The starting design was a 64-residue minibinder against a BFN domain-containing protein from Nocardia, modelled with one strand paired along a target strand and its helix lying against a target helix.

Target sequence (possibly one domain of the protein): MREVHVVGIRVSDEQAAGEEPKSRAVLMLREALGARRYVPVAIGNAEATAVVLEQEGVTPVEPLTHDLINNLLVALGHPLLEVQISDYRDGTFKSDLIFHGALRVPARVSDAVNVAMRARAPIYVDEQVLDEVALVERSETEG

Starting binder: LKVRTTRKGNHVIFIVERDDDDDDDGDYDVLQTLPAIINTEDDEKVEQRIRRIVSFFRLLYRNQ

Modelled complex:
Amino acid sequence: MREVHVVGIRVSDEQAAGEEPKSRAVLMLREALGARRYVPVAIGNAEATAVVLEQEGVTPVEPLTHDLINNLLVALGHPLLEVQISDYRDGTFKSDLIFHGALRVPARVSDAVNVAMRARAPIYVDEQVLDEVALVERSETEG
Amino acid sequence: LKVRTTRKGNHVIFIVERDDDDDDDGDYDVLQTLPAIINTEDDEKVEQRIRRIVSFFRLLYRNQ
């Protein structure tokens, strides 16, 4: 497992054949050490908004879903310990919320990352997943 | 698309609206209303963060 940090949200256009372009939010994660590769994760608008609000230190007057989830975990004495992103299959990531006693609760990456940001919990990605999906910066061009 | 803000100190309401594409002018469809608190008292930083959130909403909803 390699630790990653949340870089931010990038918005890109997505267009199916014969349809109008549609904006799509991409969560950008980056290895904390080593090759410092990027892991791009396409996520929904609500989850992307939650990431951006947390990054910018913007607190909704009423707690949004991910704020509520973290608040409940803390109130019940089961704070999130870490997130593990363990598999990538058919364009879908598998992730788990990890709690004391090796308890695992499956979650979408978008939700898991949002809860981890609020809990200040580390996020890990399996090395096999990194090898499959990570983007490496290219600094050399053969002209 | 239109993103409006109403601000009092570090309290802000973000309002995301979409123009009606029909020929009739009049009503905007409200896509999201978000009352929030900016976690700093530095007025310049409050403005900066508001602008970044507005820019994010504009980009996110540009094609929807």

Binder Pro35, Ile37 and Asn39 made backbone hydrogen bonds with target Val61, Thr59 and Gly57. On the binder's helix, Arg49 and Arg52 engaged target Glu56, while Phe56 sat among target Ile9, Val11, Ala48, Thr49 and Val52. In the binder's tail, Arg62 formed a salt bridge with target Asp13. Every structure and binding effect described here was computed, not measured.

Round 1 changed binder arginine 49 to lysine and isoleucine 53 to valine. The arginine had hydrogen-bonded to the backbone of target Glu56, and the isoleucine had rested against target Glu56 and Val58. The calculation favored the pair, which became the baseline, the design that further mutations were built on and compared with. Lys49 kept the hydrogen bond, and Val53 touched target Leu53 in place of Val58. A smaller branched residue may seat the helix better, though neither mutation was tested alone.

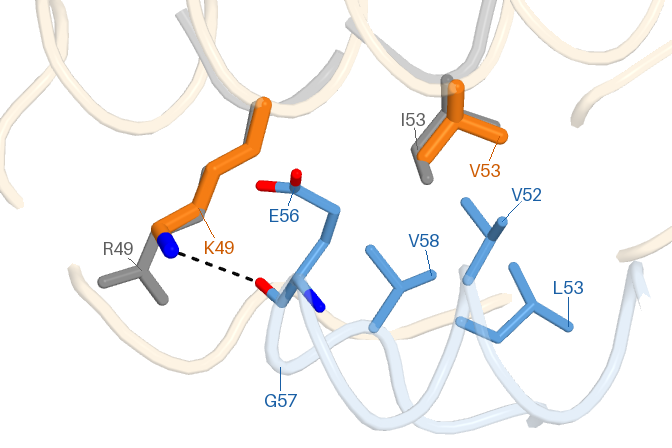
Arginine 49 to lysine and isoleucine 53 to valine, with old side chains gray, new ones orange, and target Leu53, Glu56 and Val58 blue. These views use one predicted model apiece and draw its polar contacts as dashes; only those that persist from model to model count as bonds in the text.

Round 2 tried isoleucine 37 to glutamine and asparagine 63 to methionine. Ile37 had paired with the backbone of target Thr59, and Asn63 had touched target Pro21. This variant was expected to be a weaker binder and was dropped. The pairing survived and Met63 added target Lys22, so the contacts offer little explanation. Perhaps the strand missed isoleucine's preference for an extended backbone.

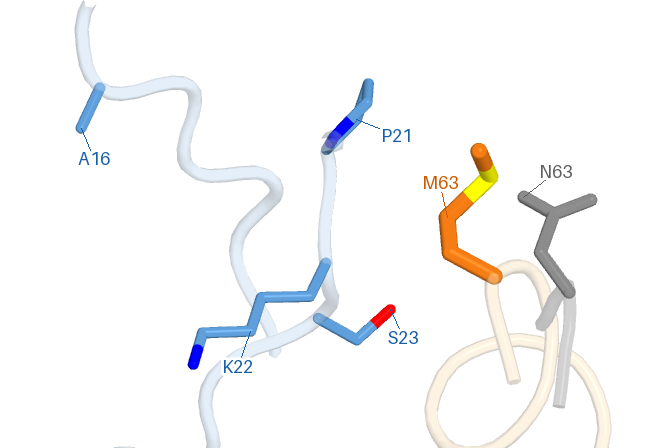
Asparagine 63 to methionine, near target Pro21, Lys22 and Ser23.

In round 3, phenylalanine 14 went to glutamate and isoleucine 37 to valine. Phe14 had only grazed target Val58, while Ile37 held the backbone bond to target Thr59. The calculation strongly disfavored the result, and the baseline stood. No reliable bound arrangement emerged. Since valine is a conservative replacement, I suspect the new charge on the binder's second strand, where the ring may have supported the fold.

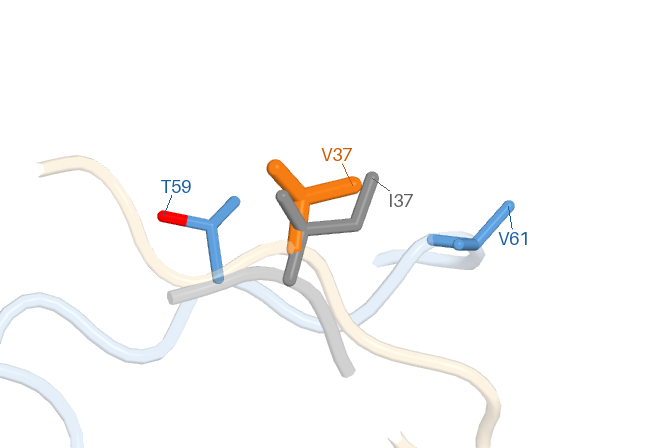
Isoleucine 37 to valine, beside target Thr59 and Val61.

Round 4 combined phenylalanine 57 to leucine with asparagine 63 to phenylalanine. The old residues had contacted target Thr49 and Pro21, respectively. A stronger binder was predicted, and both mutations joined the baseline. Leu57 only brushed target Thr49, but Phe63 spread across target Asp13, Pro21 and Lys22. Binder Phe14 also settled against target Val58, and binder Leu60 against target Val11. An aromatic ring suits a proline and the hydrocarbon stem of a lysine, which may explain the gain, although Leu57 could have contributed.

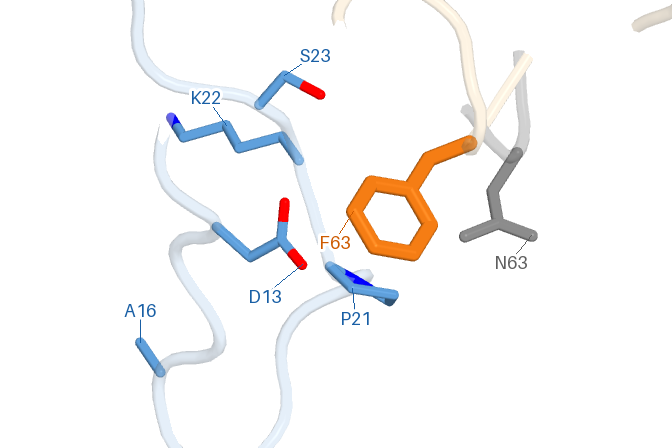
Asparagine 63 to phenylalanine, with target Asp13, Pro21 and Lys22.

Round 5 took alanine 36 to valine and valine 53 back to isoleucine. Ala36 had lightly touched target residues 58 to 61, and Val53 had met target Leu53 and Glu56. The pair was disfavored by the calculation and set aside. Both new side chains reached target Val58, but binder Phe14 lost that residue, binder Leu34 left target Pro60, and binder Asn39 lost its backbone pairing. The added bulk may have crowded the strand.

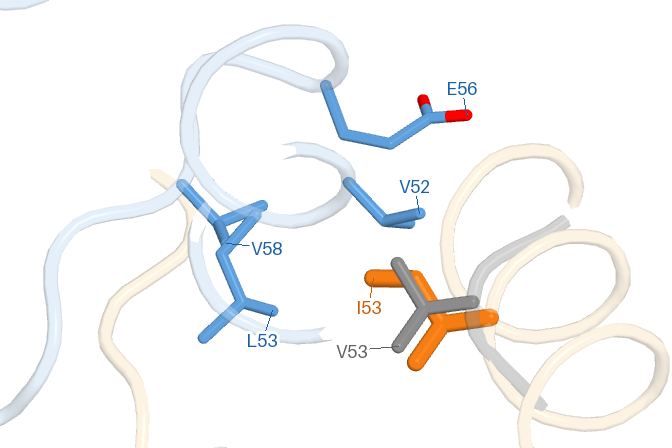
Valine 53 to isoleucine, among target Leu53, Glu56 and Val58.

Round 6 paired alanine 36 to valine with asparagine 39 to histidine. Ala36 had skimmed the target strand, and Asn39 had bonded backbone to backbone with target Gly57. The prediction was a much weaker binder, so neither was kept. Val36 pressed on target Val58, Thr59 and Pro60, while His39 traded target Gly57 for a hydrogen bond to Thr59. Binder Phe14 and Leu34 again lost their partners on that strand, suggesting a disturbed pairing.

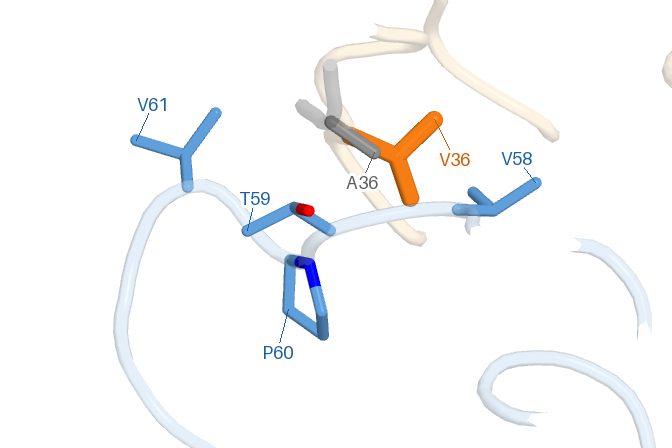
Alanine 36 to valine, facing target Val58, Thr59 and Pro60.

Round 7 changed asparagine 39 to leucine and tyrosine 61 to isoleucine, residues that had touched target Gly57 and Asn45, respectively. Heavily disfavored by the calculation, the variant was discarded. It could not be placed on the target with confidence. Asparagine adopts loop conformations that leucine tolerates poorly, which is one possible cause, but the tyrosine may have mattered too.

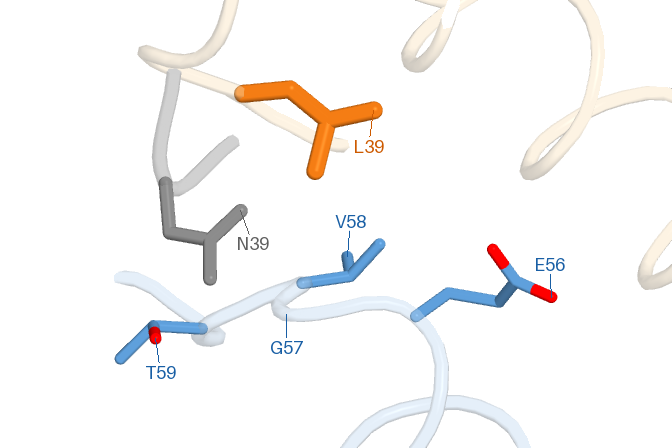
Asparagine 39 to leucine, overlaid on the baseline's pose near target Gly57 and Thr59.

In round 8, leucine 60 became isoleucine and tyrosine 61 became phenylalanine. Both had touched target Asn45, and Leu60 also met target Val11 and bonded through its backbone to target Ser23. Predicted binding was weaker, leaving the baseline in place. Ile60 kept the packing without the hydrogen bond, and Phe61 had no consistent contact. Branching close to the backbone may have unsettled the end of the helix.

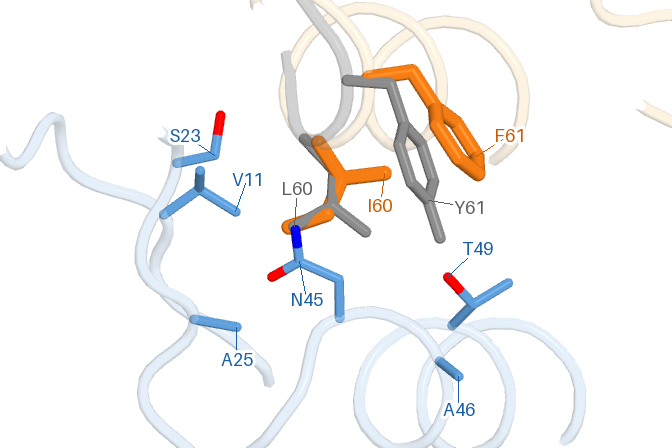
Leucine 60 to isoleucine and tyrosine 61 to phenylalanine, with target Val11, Ser23 and Asn45.

Round 9 introduced alanine 36 to leucine and isoleucine 37 to phenylalanine, where the binder had offered light contact with the target strand and a backbone bond to its Thr59. The calculation came out strongly against them, and they were dropped. Leu36 reached target Leu53, Val58 and Pro60, and Phe37 covered target Pro60 and Val61. Yet binder Phe14, Leu34 and Asn39 suffered the same losses as in round 5, so the new packing probably came at the expense of the existing fit.

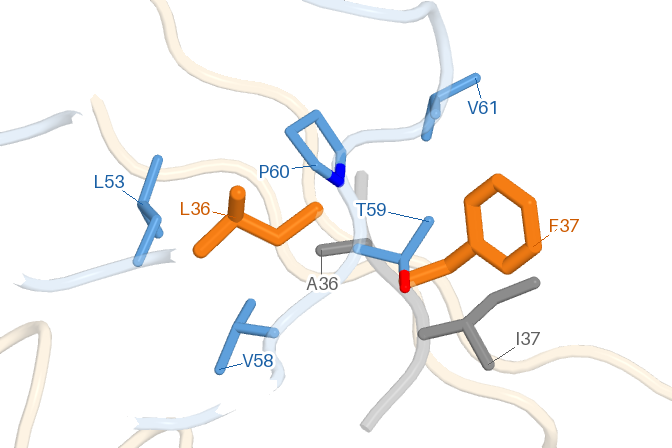
Alanine 36 to leucine and isoleucine 37 to phenylalanine, along target Val58 to Val61.

Round 10 tested asparagine 39 to glutamine and arginine 62 to histidine. Asn39 had paired with target Gly57, and Arg62 had made the salt bridge to target Asp13. The variant was expected to bind more weakly and was not kept. Gln39 preserved the pairing and added a hydrogen bond to target Thr59, but His62 found no lasting partner, and the binder's backbone bonds to target Ser23 disappeared. A shorter, mostly neutral histidine likely could not anchor the tail.

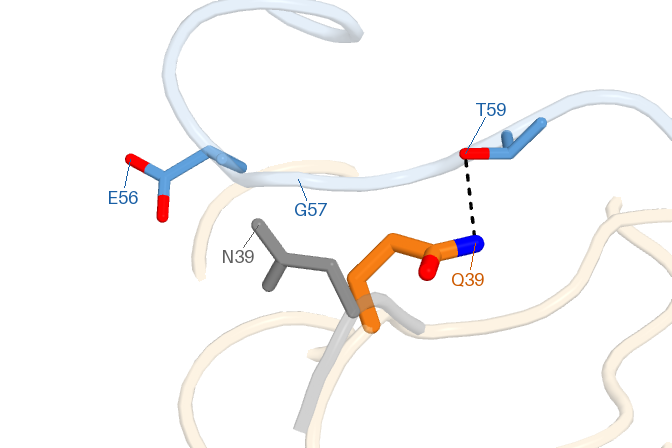
Asparagine 39 to glutamine, next to target Gly57 and Thr59.

Round 11 changed lysine 49 to methionine and arginine 52 to tyrosine. Both had held target Glu56, the lysine by its backbone and the arginine by its charged side chain. A far weaker binder was predicted, and the baseline stayed. Met49 scarcely reached the glutamate, and Tyr52 lay against target Val52 and Glu56 without a salt bridge. Neutral packing seems a poor substitute for positive charge here.

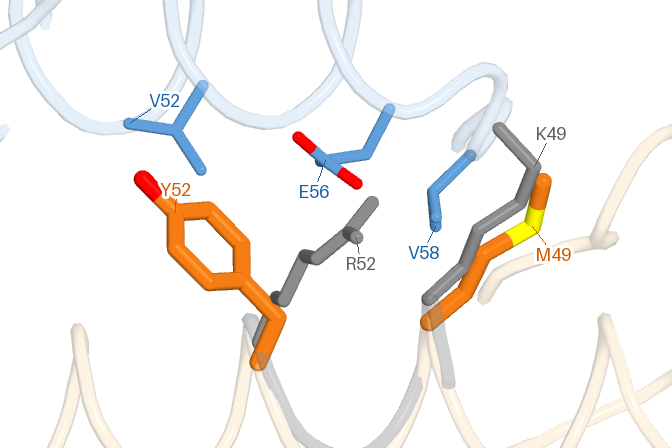
Lysine 49 to methionine and arginine 52 to tyrosine, around target Val52 and Glu56.

In round 12, valine 53 went to tyrosine and phenylalanine 56 to arginine. The valine had touched target Leu53 and Glu56, and the ring had covered the patch around target Ile9, Val11 and Val52. The calculation sharply disfavored this pair, which was rejected. With no trustworthy complex to inspect, I can only infer that tyrosine was too large, that a charge did not suit the largely nonpolar patch, or both.

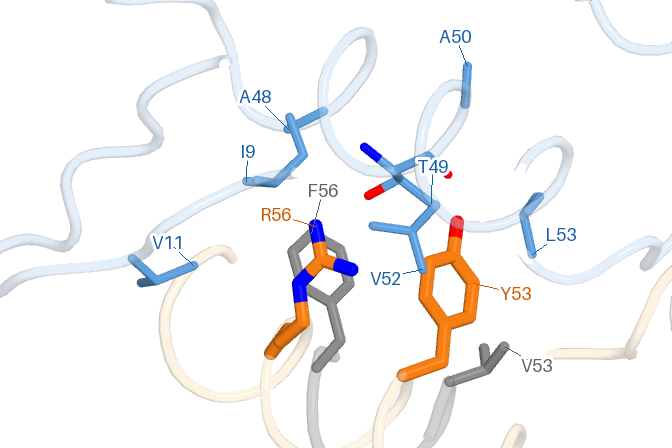
Valine 53 to tyrosine and phenylalanine 56 to arginine, overlaid on the baseline's pose by target Ile9, Val11, Val52 and Leu53.

Round 13 tried isoleucine 38 to leucine and lysine 49 to leucine. Ile38 had leaned on target Val58, and Lys49 had bonded to the backbone of target Glu56. Expected binding fell a long way, so both were abandoned. Each leucine still touched the same partner, but the hydrogen bond was gone, binder Phe14 left target Val58, and binder Val53 left target Leu53. Losing the lysine's amine may have loosened the helix.

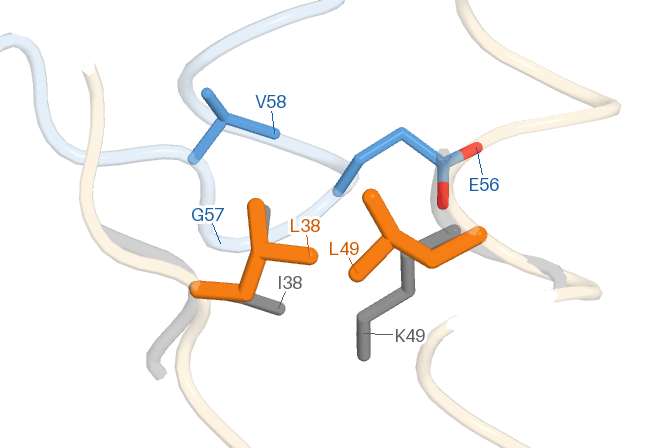
Isoleucine 38 to leucine and lysine 49 to leucine, with target Glu56 and Val58.

Round 14 combined arginine 52 to aspartate with leucine 60 to threonine. Arg52 had bridged to target Glu56, and Leu60 had contacted target Val11, Ser23 and Asn45. The variant was strongly disfavored by the calculation and went no further. Asp52 put a negative charge beside the glutamate, and Thr60 retained only target Asn45. Repulsion and reduced hydrophobic contact plausibly both contributed.

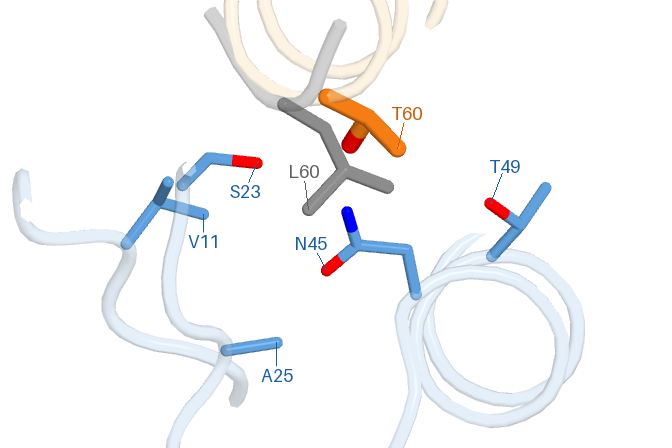
Leucine 60 to threonine, near target Val11, Ser23 and Asn45.

Round 15 made the mutations alanine 36 to valine and leucine 59 to aspartate. Ala36 had sat lightly on the target strand, while Leu59 touched target Val11 and bonded through its backbone to target Ser23. The calculation pointed to a weaker binder, and the baseline was retained. Asp59 kept both contacts and Val36 packed against the strand, but the losses at binder Phe14, Leu34 and Asn39 recurred, again suggesting crowding at position 36.

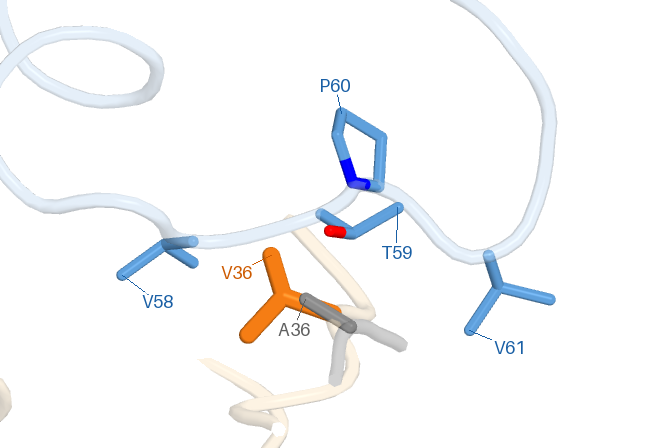
Alanine 36 to valine, alongside target Val58 to Val61.

Round 16 changed phenylalanine 56 to isoleucine and phenylalanine 63 to tyrosine. Phe56 had spanned the target's nonpolar patch, and Phe63 had lain on target Asp13, Pro21 and Lys22. Predicted binding was about the same, so the baseline was left alone. Ile56 reached only target Val52, while Tyr63 kept its packing and added a hydrogen bond to target Asp13. Binder Leu60 also gained contact with target Ala48 and a backbone bond to Asn45. Gains and losses may have cancelled.

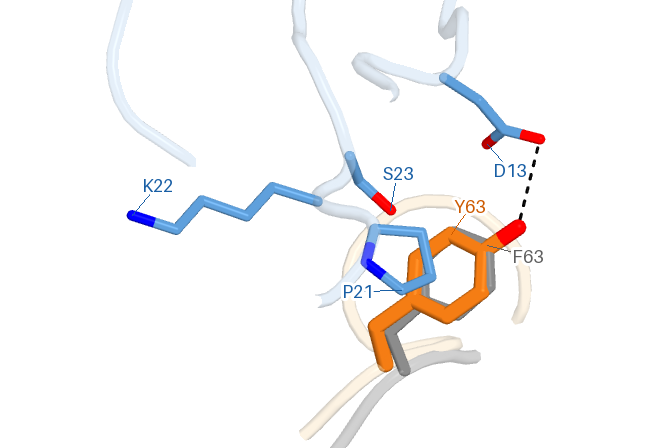
Phenylalanine 63 to tyrosine, beside target Asp13, Pro21 and Lys22.

In round 17, lysine 49 became leucine and tyrosine 61 became phenylalanine. Their partners had been the backbone of target Glu56 and target Asn45, respectively. The calculation disfavored the combination, and it was dropped. Phe61 still touched the asparagine, but Leu49 met the glutamate without a hydrogen bond. As in rounds 11 and 13, binder Val53 lost target Leu53, which hints that the lysine helps position the helix.

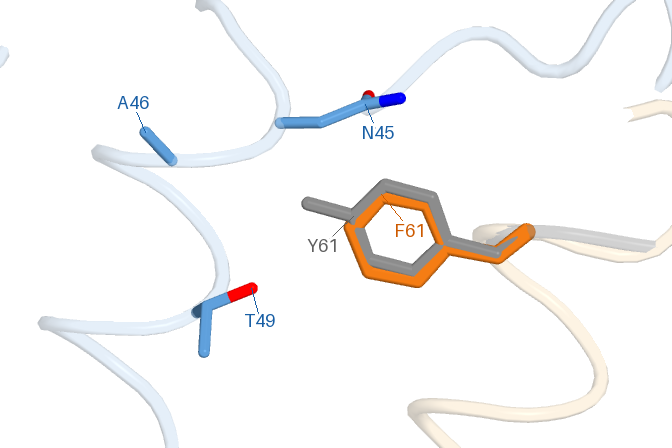
Tyrosine 61 to phenylalanine, with target Asn45, Ala46 and Thr49.

Round 18 tested proline 35 to serine and valine 53 to leucine. Pro35 had paired with and packed against target Val61, and Val53 had contacted target Leu53 and Glu56. This was expected to be a much weaker binder and was not adopted. Ser35 kept the proline's contacts, but the new leucine lost target Glu56, and binder Asn39 came away from target Gly57. The longer side chain may have shifted the helix, and serine may have made the strand more flexible.

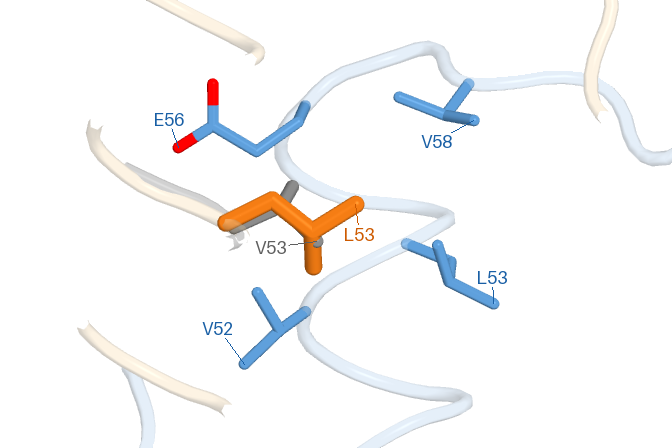
Valine 53 to leucine, among target Val52, Leu53 and Glu56.

The best design overall was the one from round 4, carrying arginine 49 to lysine, isoleucine 53 to valine, phenylalanine 57 to leucine and asparagine 63 to phenylalanine. It was predicted to bind more strongly than the start, with a confidently modelled interface.

Final binder: LKVRTTRKGNHVIFIVERDDDDDDDGDYDVLQTLPAIINTEDDEKVEQKIRRVVSFLRLLYRFQ

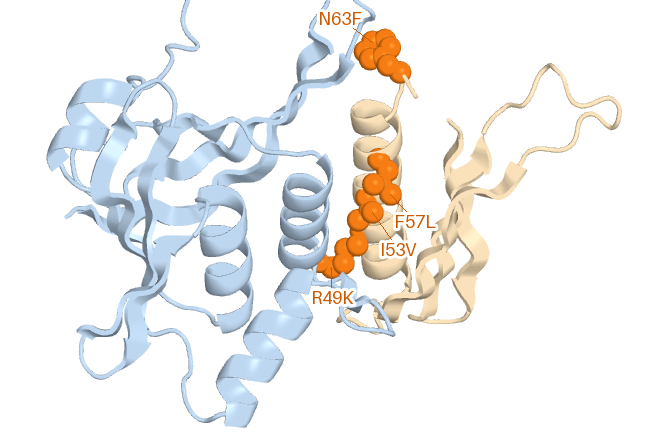
The whole final complex, with the target pale blue, the binder pale orange, and side chains that differ from the start as orange spheres.

Because mutations came in pairs, preferences at single positions are inferences. Along the target strand, the predictions favor intact backbone pairing through binder Pro35, Ile37 and Asn39, with hydrophobic support from Phe14, Leu34 and Ile38. They favor a small residue at binder position 36, since every variant that enlarged it was disfavored despite new contacts there.

Around target Glu56, the predictions favor positive side chains at binder positions 49 and 52 and a compact valine at 53. Farther along the binder, they favor hydrophobic residues at 56 and 60 for the patch around target Val11, tyrosine at 61, arginine at 62 for target Asp13, and an aromatic ring at 63 over target Pro21 and Lys22. Isoleucine at 56 with tyrosine at 63 did about as well as the two phenylalanines. On this evidence, the things to avoid in a binder are added bulk at 36 or 53, neutral or acidic replacements at 49 and 52, charge at 14 or 56, and extra packing that costs a backbone hydrogen bond.